# Varying a nanobody against HPr

Our target was the phosphocarrier protein HPr from Bacillota: MKEVVYMIVNRLGIHARPAAEIAKIASKYDCDVNLLGNNKQANAKSLLMIMALGIKNGQEVTIAVNGPDEDKAIEALDVLISNNFYED

Our starting nanobody, numbered sequentially along its chain, was: QVQLVESGGALVQPGGSLRLSCAASGFTFSIYVMRWYRQAPGKEREWVAAIIPGDGFTTYEDSVKGRFTISRDDARNTVYLQMNSLKPEDTAVYYCAARERLDDPGDVIYYGPMHWGQGTQVTVSS

Predicted structure:
Amino acid sequence: MKEVVYMIVNRLGIHARPAAEIAKIASKYDCDVNLLGNNKQANAKSLLMIMALGIKNGQEVTIAVNGPDEDKAIEALDVLISNNFYED
Amino acid sequence: QVQLVESGGALVQPGGSLRLSCAASGFTFSIYVMRWYRQAPGKEREWVAAIIPGDGFTTYEDSVKGRFTISRDDARNTVYLQMNSLKPEDTAVYYCAARERLDDPGDVIYYGPMHWGQGTQVTVSS
């Protein structure tokens, strides 16, 4: 199991588009992926659960992964987040 | 100070092959995730491939999977991108990038900032 913490810096936070991108990536890998924030936990393979966290600009989110593909999943999610969720 | 210098970009025909190199200095190469990105004219920079330190797991963007291979030589502080079956859509400036990844006790990961090379031009045209 591995965890990584991110400060969310995109202006609108984890709204529908970032949540969809997270869920798409998380669903590709053979591991559990969870987001933790606002004292809640979300299955990162579910767009609706991610949105329910309500993560806004300036808040932290923890990504927790566990399974055979945990390193690949973390790398793919880091690419997404470090590219500001590919929002243009 | 981190330095990344790409080389190997060229003009090639569709279906051709190229091998890009990225020479790295100024950091402990063996603990860095090495990545390739590309930027086509008028488009945002996009991720292409990554190779994780340690076991050397590789990941690829879907459109290059099966055609591109990333590799690293830790003894020479160099990362490579072997590009086969090149298409006009692969035309871009290719950037090497490095990001420290520290696995602390208790399975917590810390990422350092992104470091970028200056890029090497790849043009795929008949």
């Amino acid at each position: 199991m591995k965890e990584v913490v991110y400060m969310i810096v995109n202006r609108l936070g984890i709204h529908a588009r970032p949540a969809a991108e997270i869920a798409k990536i998380a669903s590709k890998y053979d591991c559990d992926v969870n987001l933790l924030g606002n004292n809640k936990q979300a299955n990162a393979k579910s767009l609706l659960m991610i949105m329910a966290l309500g993560i806004k600009n300036g808040q932290e989110v923890t990504i927790a992964v566990n399974g055979p593909d945990e390193d690949k999943a973390i790398e793919a999610l880091d690419v997404l987040i470090s590219n500001n969720f590919y929002e243009d | 100070q981190v330095q990344l210098v790409e080389s190997g970009g060229a003009l090639v025909q569709p279906g051709g092959s190229l091998r890009l190199s990225c020479a790295a200095s100024g950091f402990t190469f063996s603990i860095y995730v090495m990545r390739w990105y590309r930027q086509a004219p008028g488009k945002e920079r996009e991720w292409v491939a990554a190779i994780i330190p340690g076991d050397g797991f590789t990941t690829y963007e879907d459109s290059v999977k099966g055609r591109f291979t990333i590799s690293r030589d830790d003894a020479r502080n160099t990362v490579y991108l072997q590009m086969n079956s090149l298409k006009p859509e692969d035309t871009a400036v290719y950037y090497c990038a490095a990001r420290e990844r520290l696995d602390d006790p208790g399975d917590v990961i810390y990422y350092g900032p992104m470091h970028w090379g200056q890029g090497t031009q790849v043009t795929v045209s008949s």

Every structure and outcome here was predicted, and none was tested experimentally.

## CDR3 and the target's acidic helix

What R99Q+V108R+Y111L produced was far weaker predicted binding than our starting baseline. The binder's Arg99 had formed a salt bridge with target Asp78, Tyr111 had rested against target Val4, Ile74 and Asp78, and Val108 had grazed target Glu3. The candidate could not be placed reliably, so blaming the lost bridge was only an inference.

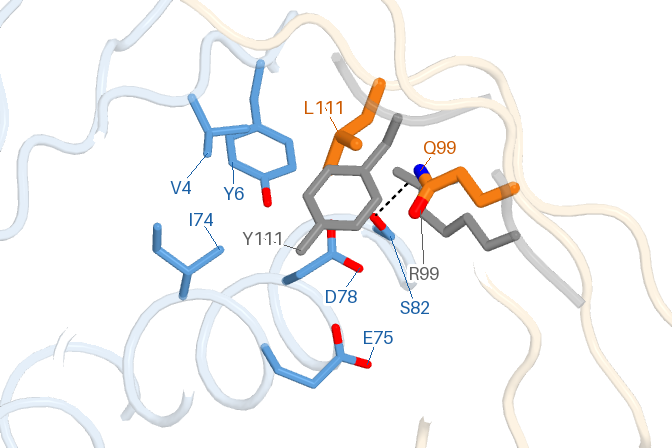
Y111L and R99Q are shown near target Val4, Ile74 and Asp78, with old side chains gray, new ones orange and target residues blue. These views use one predicted model apiece and draw its polar contacts as dashes; the text follows the consensus of the predictions, so the two can differ.

Given R35K+A50H+Y111R, the model expected greatly diminished binding. The binder's Arg35 had paired with target Glu75 and Asp78, and its small Ala50 had sat against that same glutamate. No dependable pose emerged, but shortening the arginine, crowding the alanine's space or removing the tyrosine ring could each have hurt.

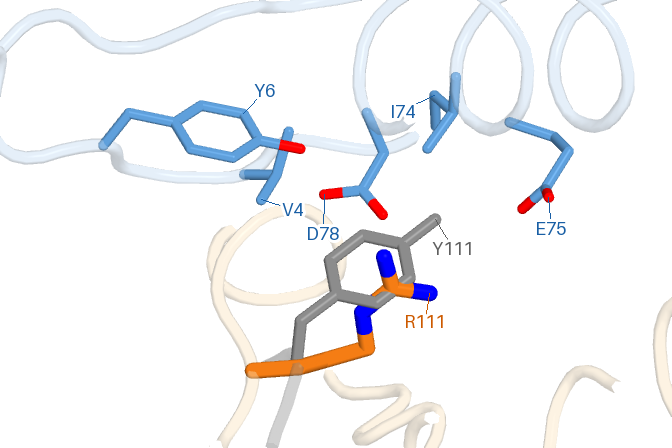
Y111R is laid onto the baseline pose beside target Val4, Ile74 and Asp78.

The binder bearing I109R+Y111N fell far below the baseline in prediction, with no trustworthy pose. Its Ile109 had lain against target Lys2 and Ile74 while hydrogen bonding, backbone to backbone, with target Glu3. Two polar replacements plausibly stripped the nonpolar cover from target Val4 and Ile74.

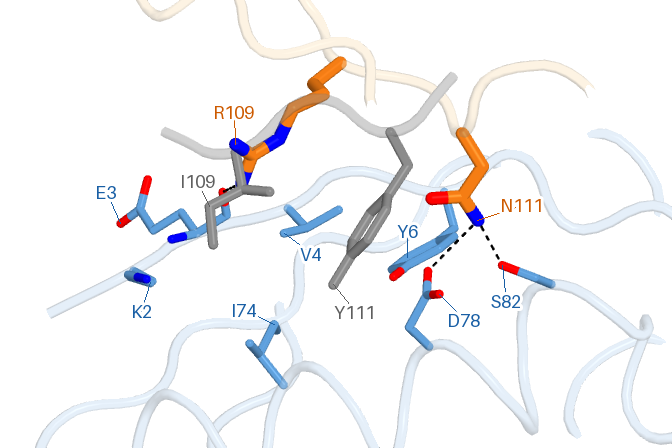
Y111N and I109R appear with target Lys2, Glu3, Val4 and Ile74.

## CDR1, CDR2 and the charged contacts of CDR3

What V33Y+A50Y produced was weaker modelled binding. The binder's Val33 had only brushed target Glu75, while Ala50 had nestled against it. Two aromatic rings may have been too bulky here, though the new pose was too uncertain to tell.

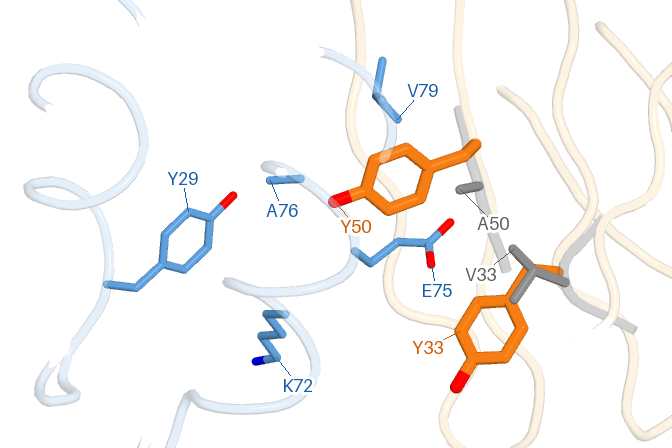
A50Y and V33Y appear with target Lys72, Glu75 and Val79.

Given T59V+R99D, the model expected sharply diminished binding and offered no reliable placement. The binder's Thr59 had scarcely reached target Glu75, so suspicion fell on its Arg99, where aspartate would set a negative charge opposite target Asp78.

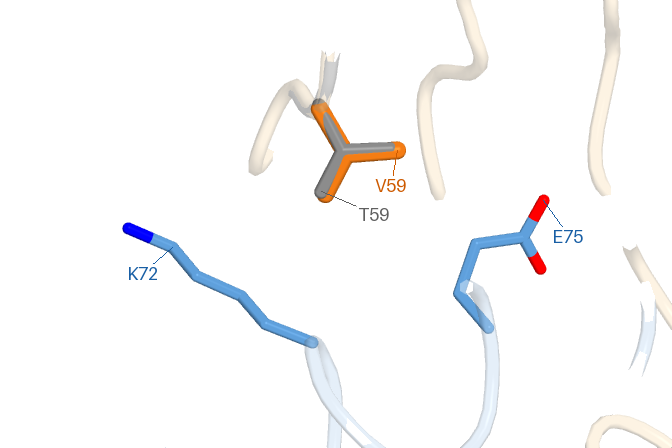
T59V is overlaid on the baseline pose near target Lys72 and Glu75.

The binder bearing T58V+R101K+D107S was predicted to underperform the baseline. Its Thr58 had lacked any lasting contact, Arg101 had bridged to target Asp71, and Asp107 had touched target Met1 and Lys2 and bonded to the backbone of target Glu3. Disturbing those CDR3 contacts seemed the likelier cost, but the pose was unresolved.

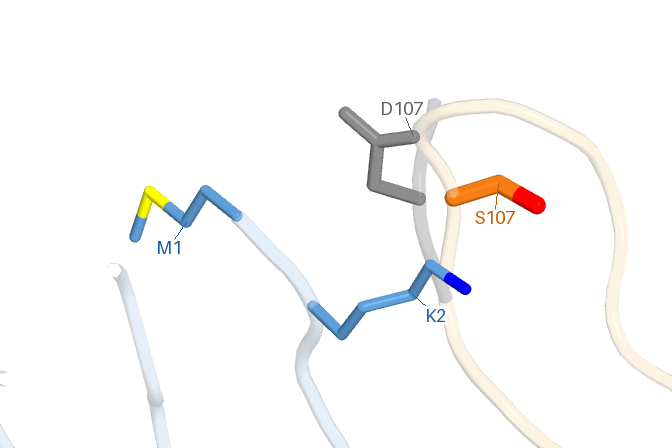
D107S is shown beside target Met1 and Lys2.

## The target's first strand and its neighbors

What F57S+V108R produced was tighter predicted binding, and this became our baseline. Where valine had hardly made contact, the binder's Arg108 lay along target Glu3 and Val5 and formed a salt bridge with the glutamate. Its Ser57 gave up phenylalanine's packing against target Asp71 and Lys72, while Asp107 slipped off target Lys2 and Tyr111 off target Ile74. The arginine probably outweighed these losses, although neither mutation was tried alone.

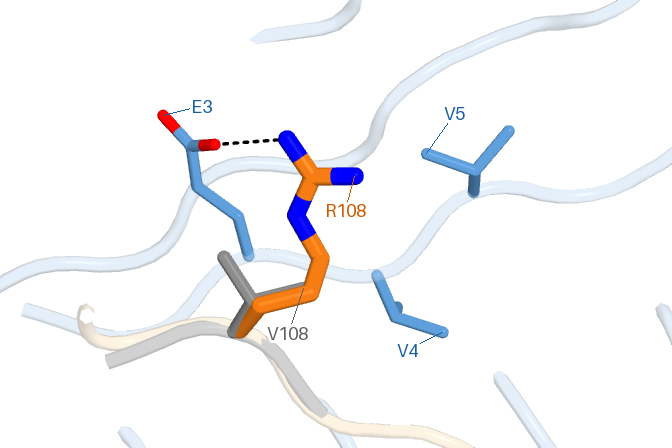
V108R is shown alongside target Glu3, Val4 and Val5.

Given R101T+R108K, the model expected much poorer binding than the new baseline, and found no convincing pose. The binder's Arg101 and Arg108 had paired with target Asp71 and Glu3, respectively. Lysine kept its position positively charged and threonine did not, making position 101 the stronger suspect.

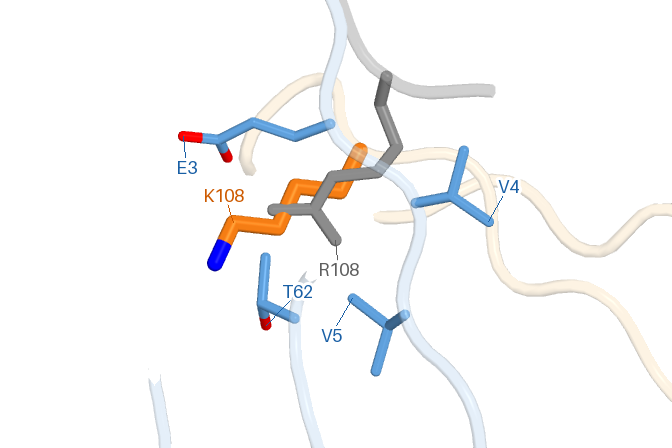
R108K appears with target Glu3, Val5 and Thr62.

The binder bearing Y111L+M114D trailed the baseline by a wide predicted margin and could not be positioned with confidence. Its Tyr111 had covered target Val4 and Asp78, while Met114 had merely skimmed target Ser82. An extra negative charge near the acidic helix may have been unwelcome.

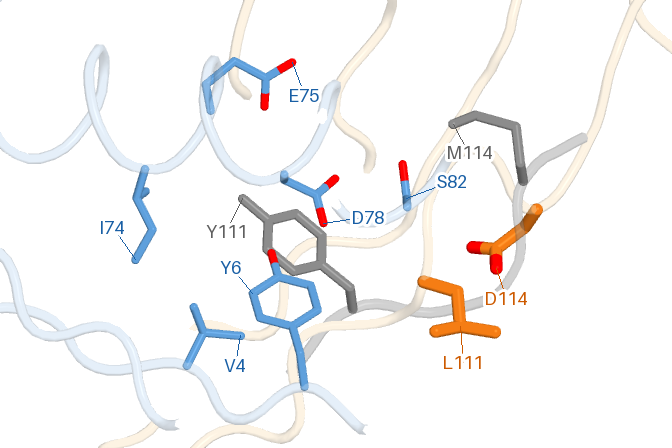
Y111L and M114D are laid onto the baseline pose near target Val4, Asp78 and Ser82.

## Facing target Asp71, Glu75 and Asp78

What R35N+I52H produced was far weaker computed binding. The binder's Arg35 had bridged two target acids and touched target Val79, and Ile52 had leaned on target Asp71 and Glu75. The new contacts were uncertain, but a short, neutral asparagine could not have supplied those salt bridges.

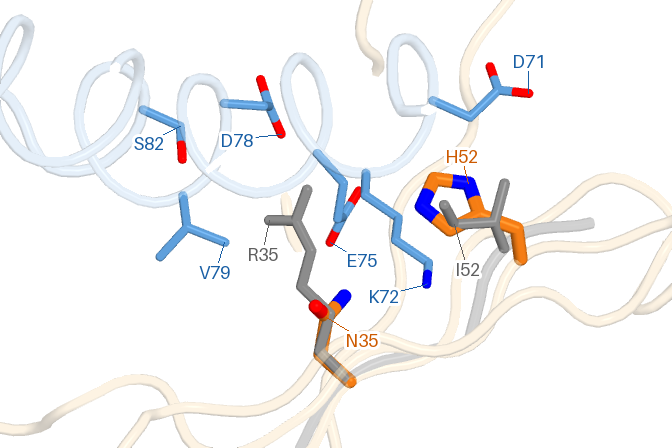
I52H and R35N are overlaid on the baseline pose near target Asp71, Glu75 and Asp78.

Given R35H+I52N+R99H, the model expected severely diminished binding, with no settled pose. Both binder arginines facing target Asp78 became histidines, which are shorter and mostly uncharged, while the isoleucine against target Asp71 and Glu75 turned polar. Charge pairing and packing probably both suffered.

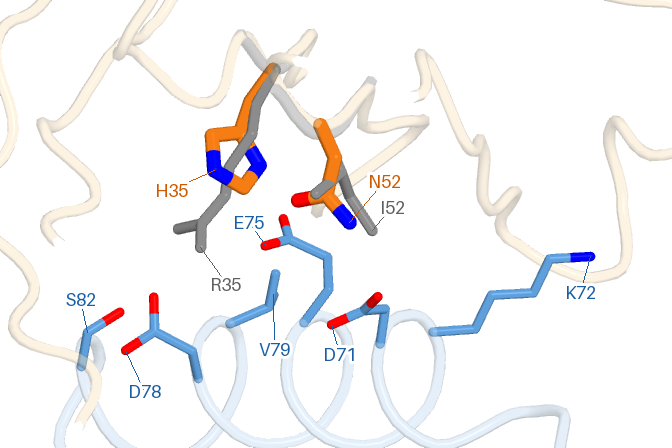
R35H and I52N are set on the baseline pose beside target Asp71, Glu75 and Asp78.

The binder bearing R35H+R99F was predicted to underperform the baseline badly, again without a credible pose. Keeping its Ile52 and offering phenylalanine at 99 brought no rescue, suggesting that target Glu75 and Asp78 needed positively charged partners.

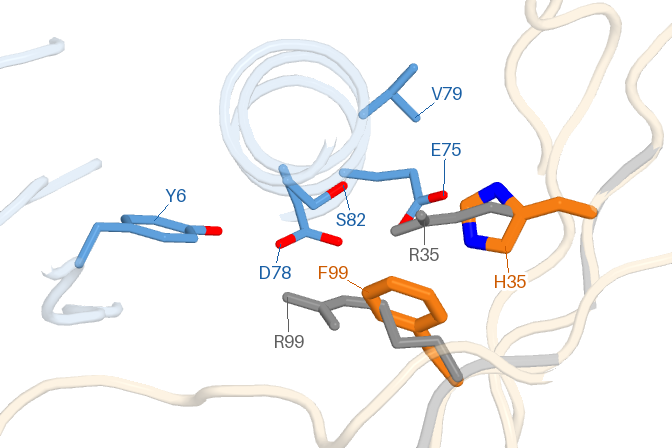
R35H and R99F are laid onto the baseline pose near target Glu75, Asp78 and Val79.

## The CDR2 flank and the CDR3 loop

What T59L+R108K produced was tighter modelled binding, so both mutations joined the baseline. The binder's Thr59 had by now rested on target Lys72, and the larger Leu59 reached target Glu75 and Ala76 as well. Its Lys108 kept the bridge to target Glu3 but lost arginine's packing. Elsewhere in the binder, Ser57 met target Lys72, Val33 settled against target Glu75, and Tyr111 hydrogen bonded to that glutamate. Fuller coverage of the helix was the likeliest explanation.

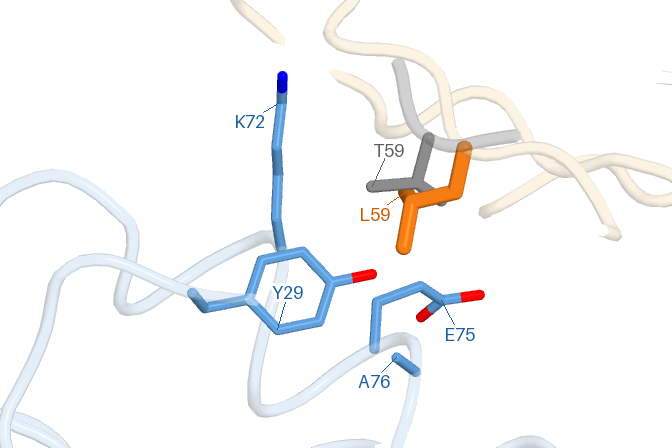
T59L is shown with target Lys72, Glu75 and Ala76.

Given D103S+Y111L, the model expected essentially unaltered binding, and the baseline stood. The binder's Ser103 lost aspartate's bridge to target Lys2, but also its uncomfortable proximity in charge to target Asp71. Its Leu111 dropped the hydrogen bond to target Glu75, yet kept target Val4 and Asp78 and added Tyr6. Binder Val33 and Ile109 lost their packing on target Glu75 and Ile74, respectively. Leucine thus looked tolerable, pointing to its companion mutations in the earlier Y111L setbacks.

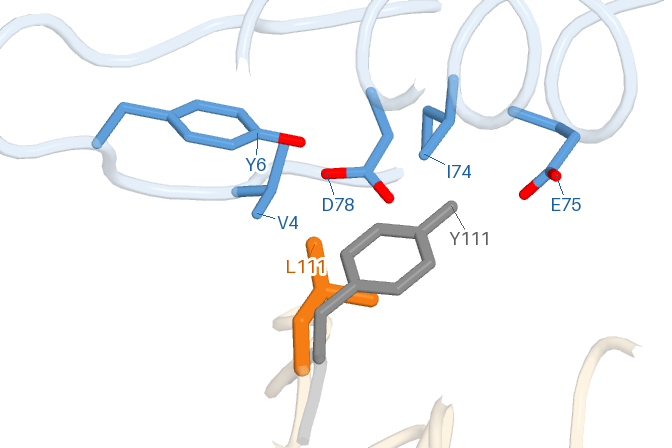
Y111L appears with target Val4, Tyr6, Glu75 and Asp78.

The binder bearing R99Q+D107G fell far short of the baseline in prediction. Its Gln99 hardly reached target Asp78, where arginine had packed and formed a salt bridge. Its Gly107 kept the backbone bond to target Glu3 but let go of target Met1. Binder Arg35 also came off target Val79, Lys108 traded its bridge with target Glu3 for packing, and Ile109 picked up target Val4. Losing Arg99 again seemed costly, though this was never isolated.

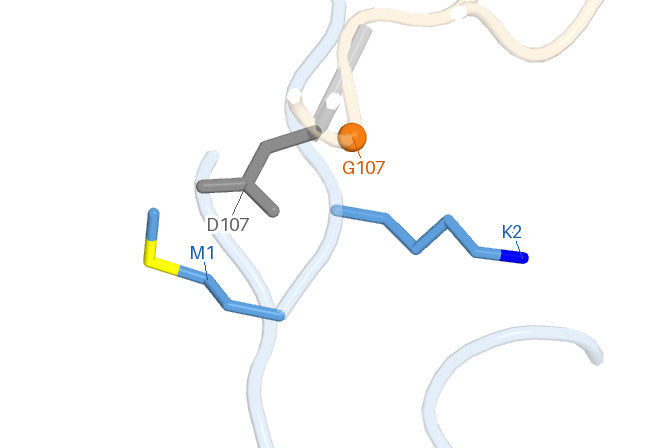
D107G is shown beside target Met1 and Lys2.

What L59I+D103L+K108R produced was tighter predicted binding, and the baseline took all three. The binder's Ile59 preserved leucine's contacts with target Lys72, Glu75 and Ala76. Its Leu103 exchanged the bridge to target Lys2 for packing and removed a negative charge near target Asp71. The restored Arg108 lay along target Glu3 and Val5 again, keeping the salt bridge. Better packing and less repulsion may both have contributed.

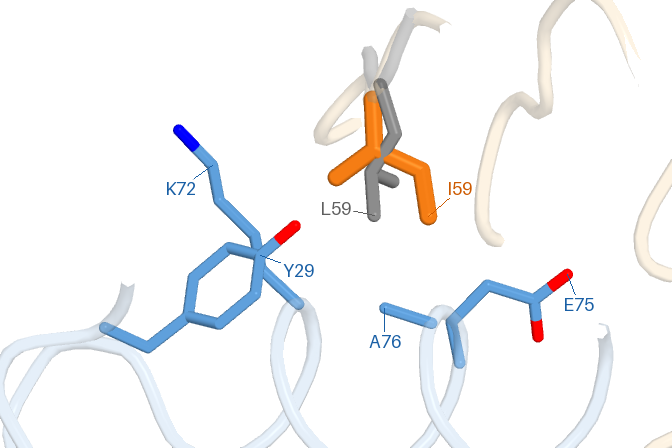
L59I is shown with target Lys72, Glu75 and Ala76.

## The whole interface

That candidate was the best overall, predicted to bind far better than the start, from which it differed by F57S+T59I+D103L+V108R: QVQLVESGGALVQPGGSLRLSCAASGFTFSIYVMRWYRQAPGKEREWVAAIIPGDGSTIYEDSVKGRFTISRDDARNTVYLQMNSLKPEDTAVYYCAARERLLDPGDRIYYGPMHWGQGTQVTVSS

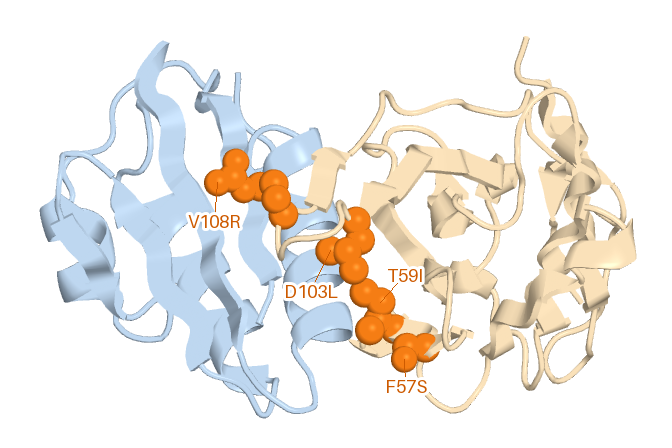
The final complex shows the target in pale blue, the binder in pale orange and side chains that differ from the start as orange spheres.

So what did the predictions favor? Along the target's acidic helix, they favored long, positive binder side chains: Arg35 facing Glu75 and Asp78, Arg99 facing Asp78, and Arg101 facing Asp71. Every candidate that replaced one fared worse, though always with other mutations present.

Along the target's first strand, the best design held Glu3 through backbone bonds from binder positions 107 and 109. It added Arg108 for charge and packing, with nonpolar side chains at 103 and 109. Binder position 111 appeared to accept tyrosine or leucine, and 59 seemed to prefer leucine or isoleucine. The untested framework residues Trp47 and Asp62 met target Val79 and Lys28, respectively.

The predictions argued against candidates that removed the helix-facing arginines, put bulky residues at binder position 50, made 109 or 111 strongly polar, or added acids near the helix.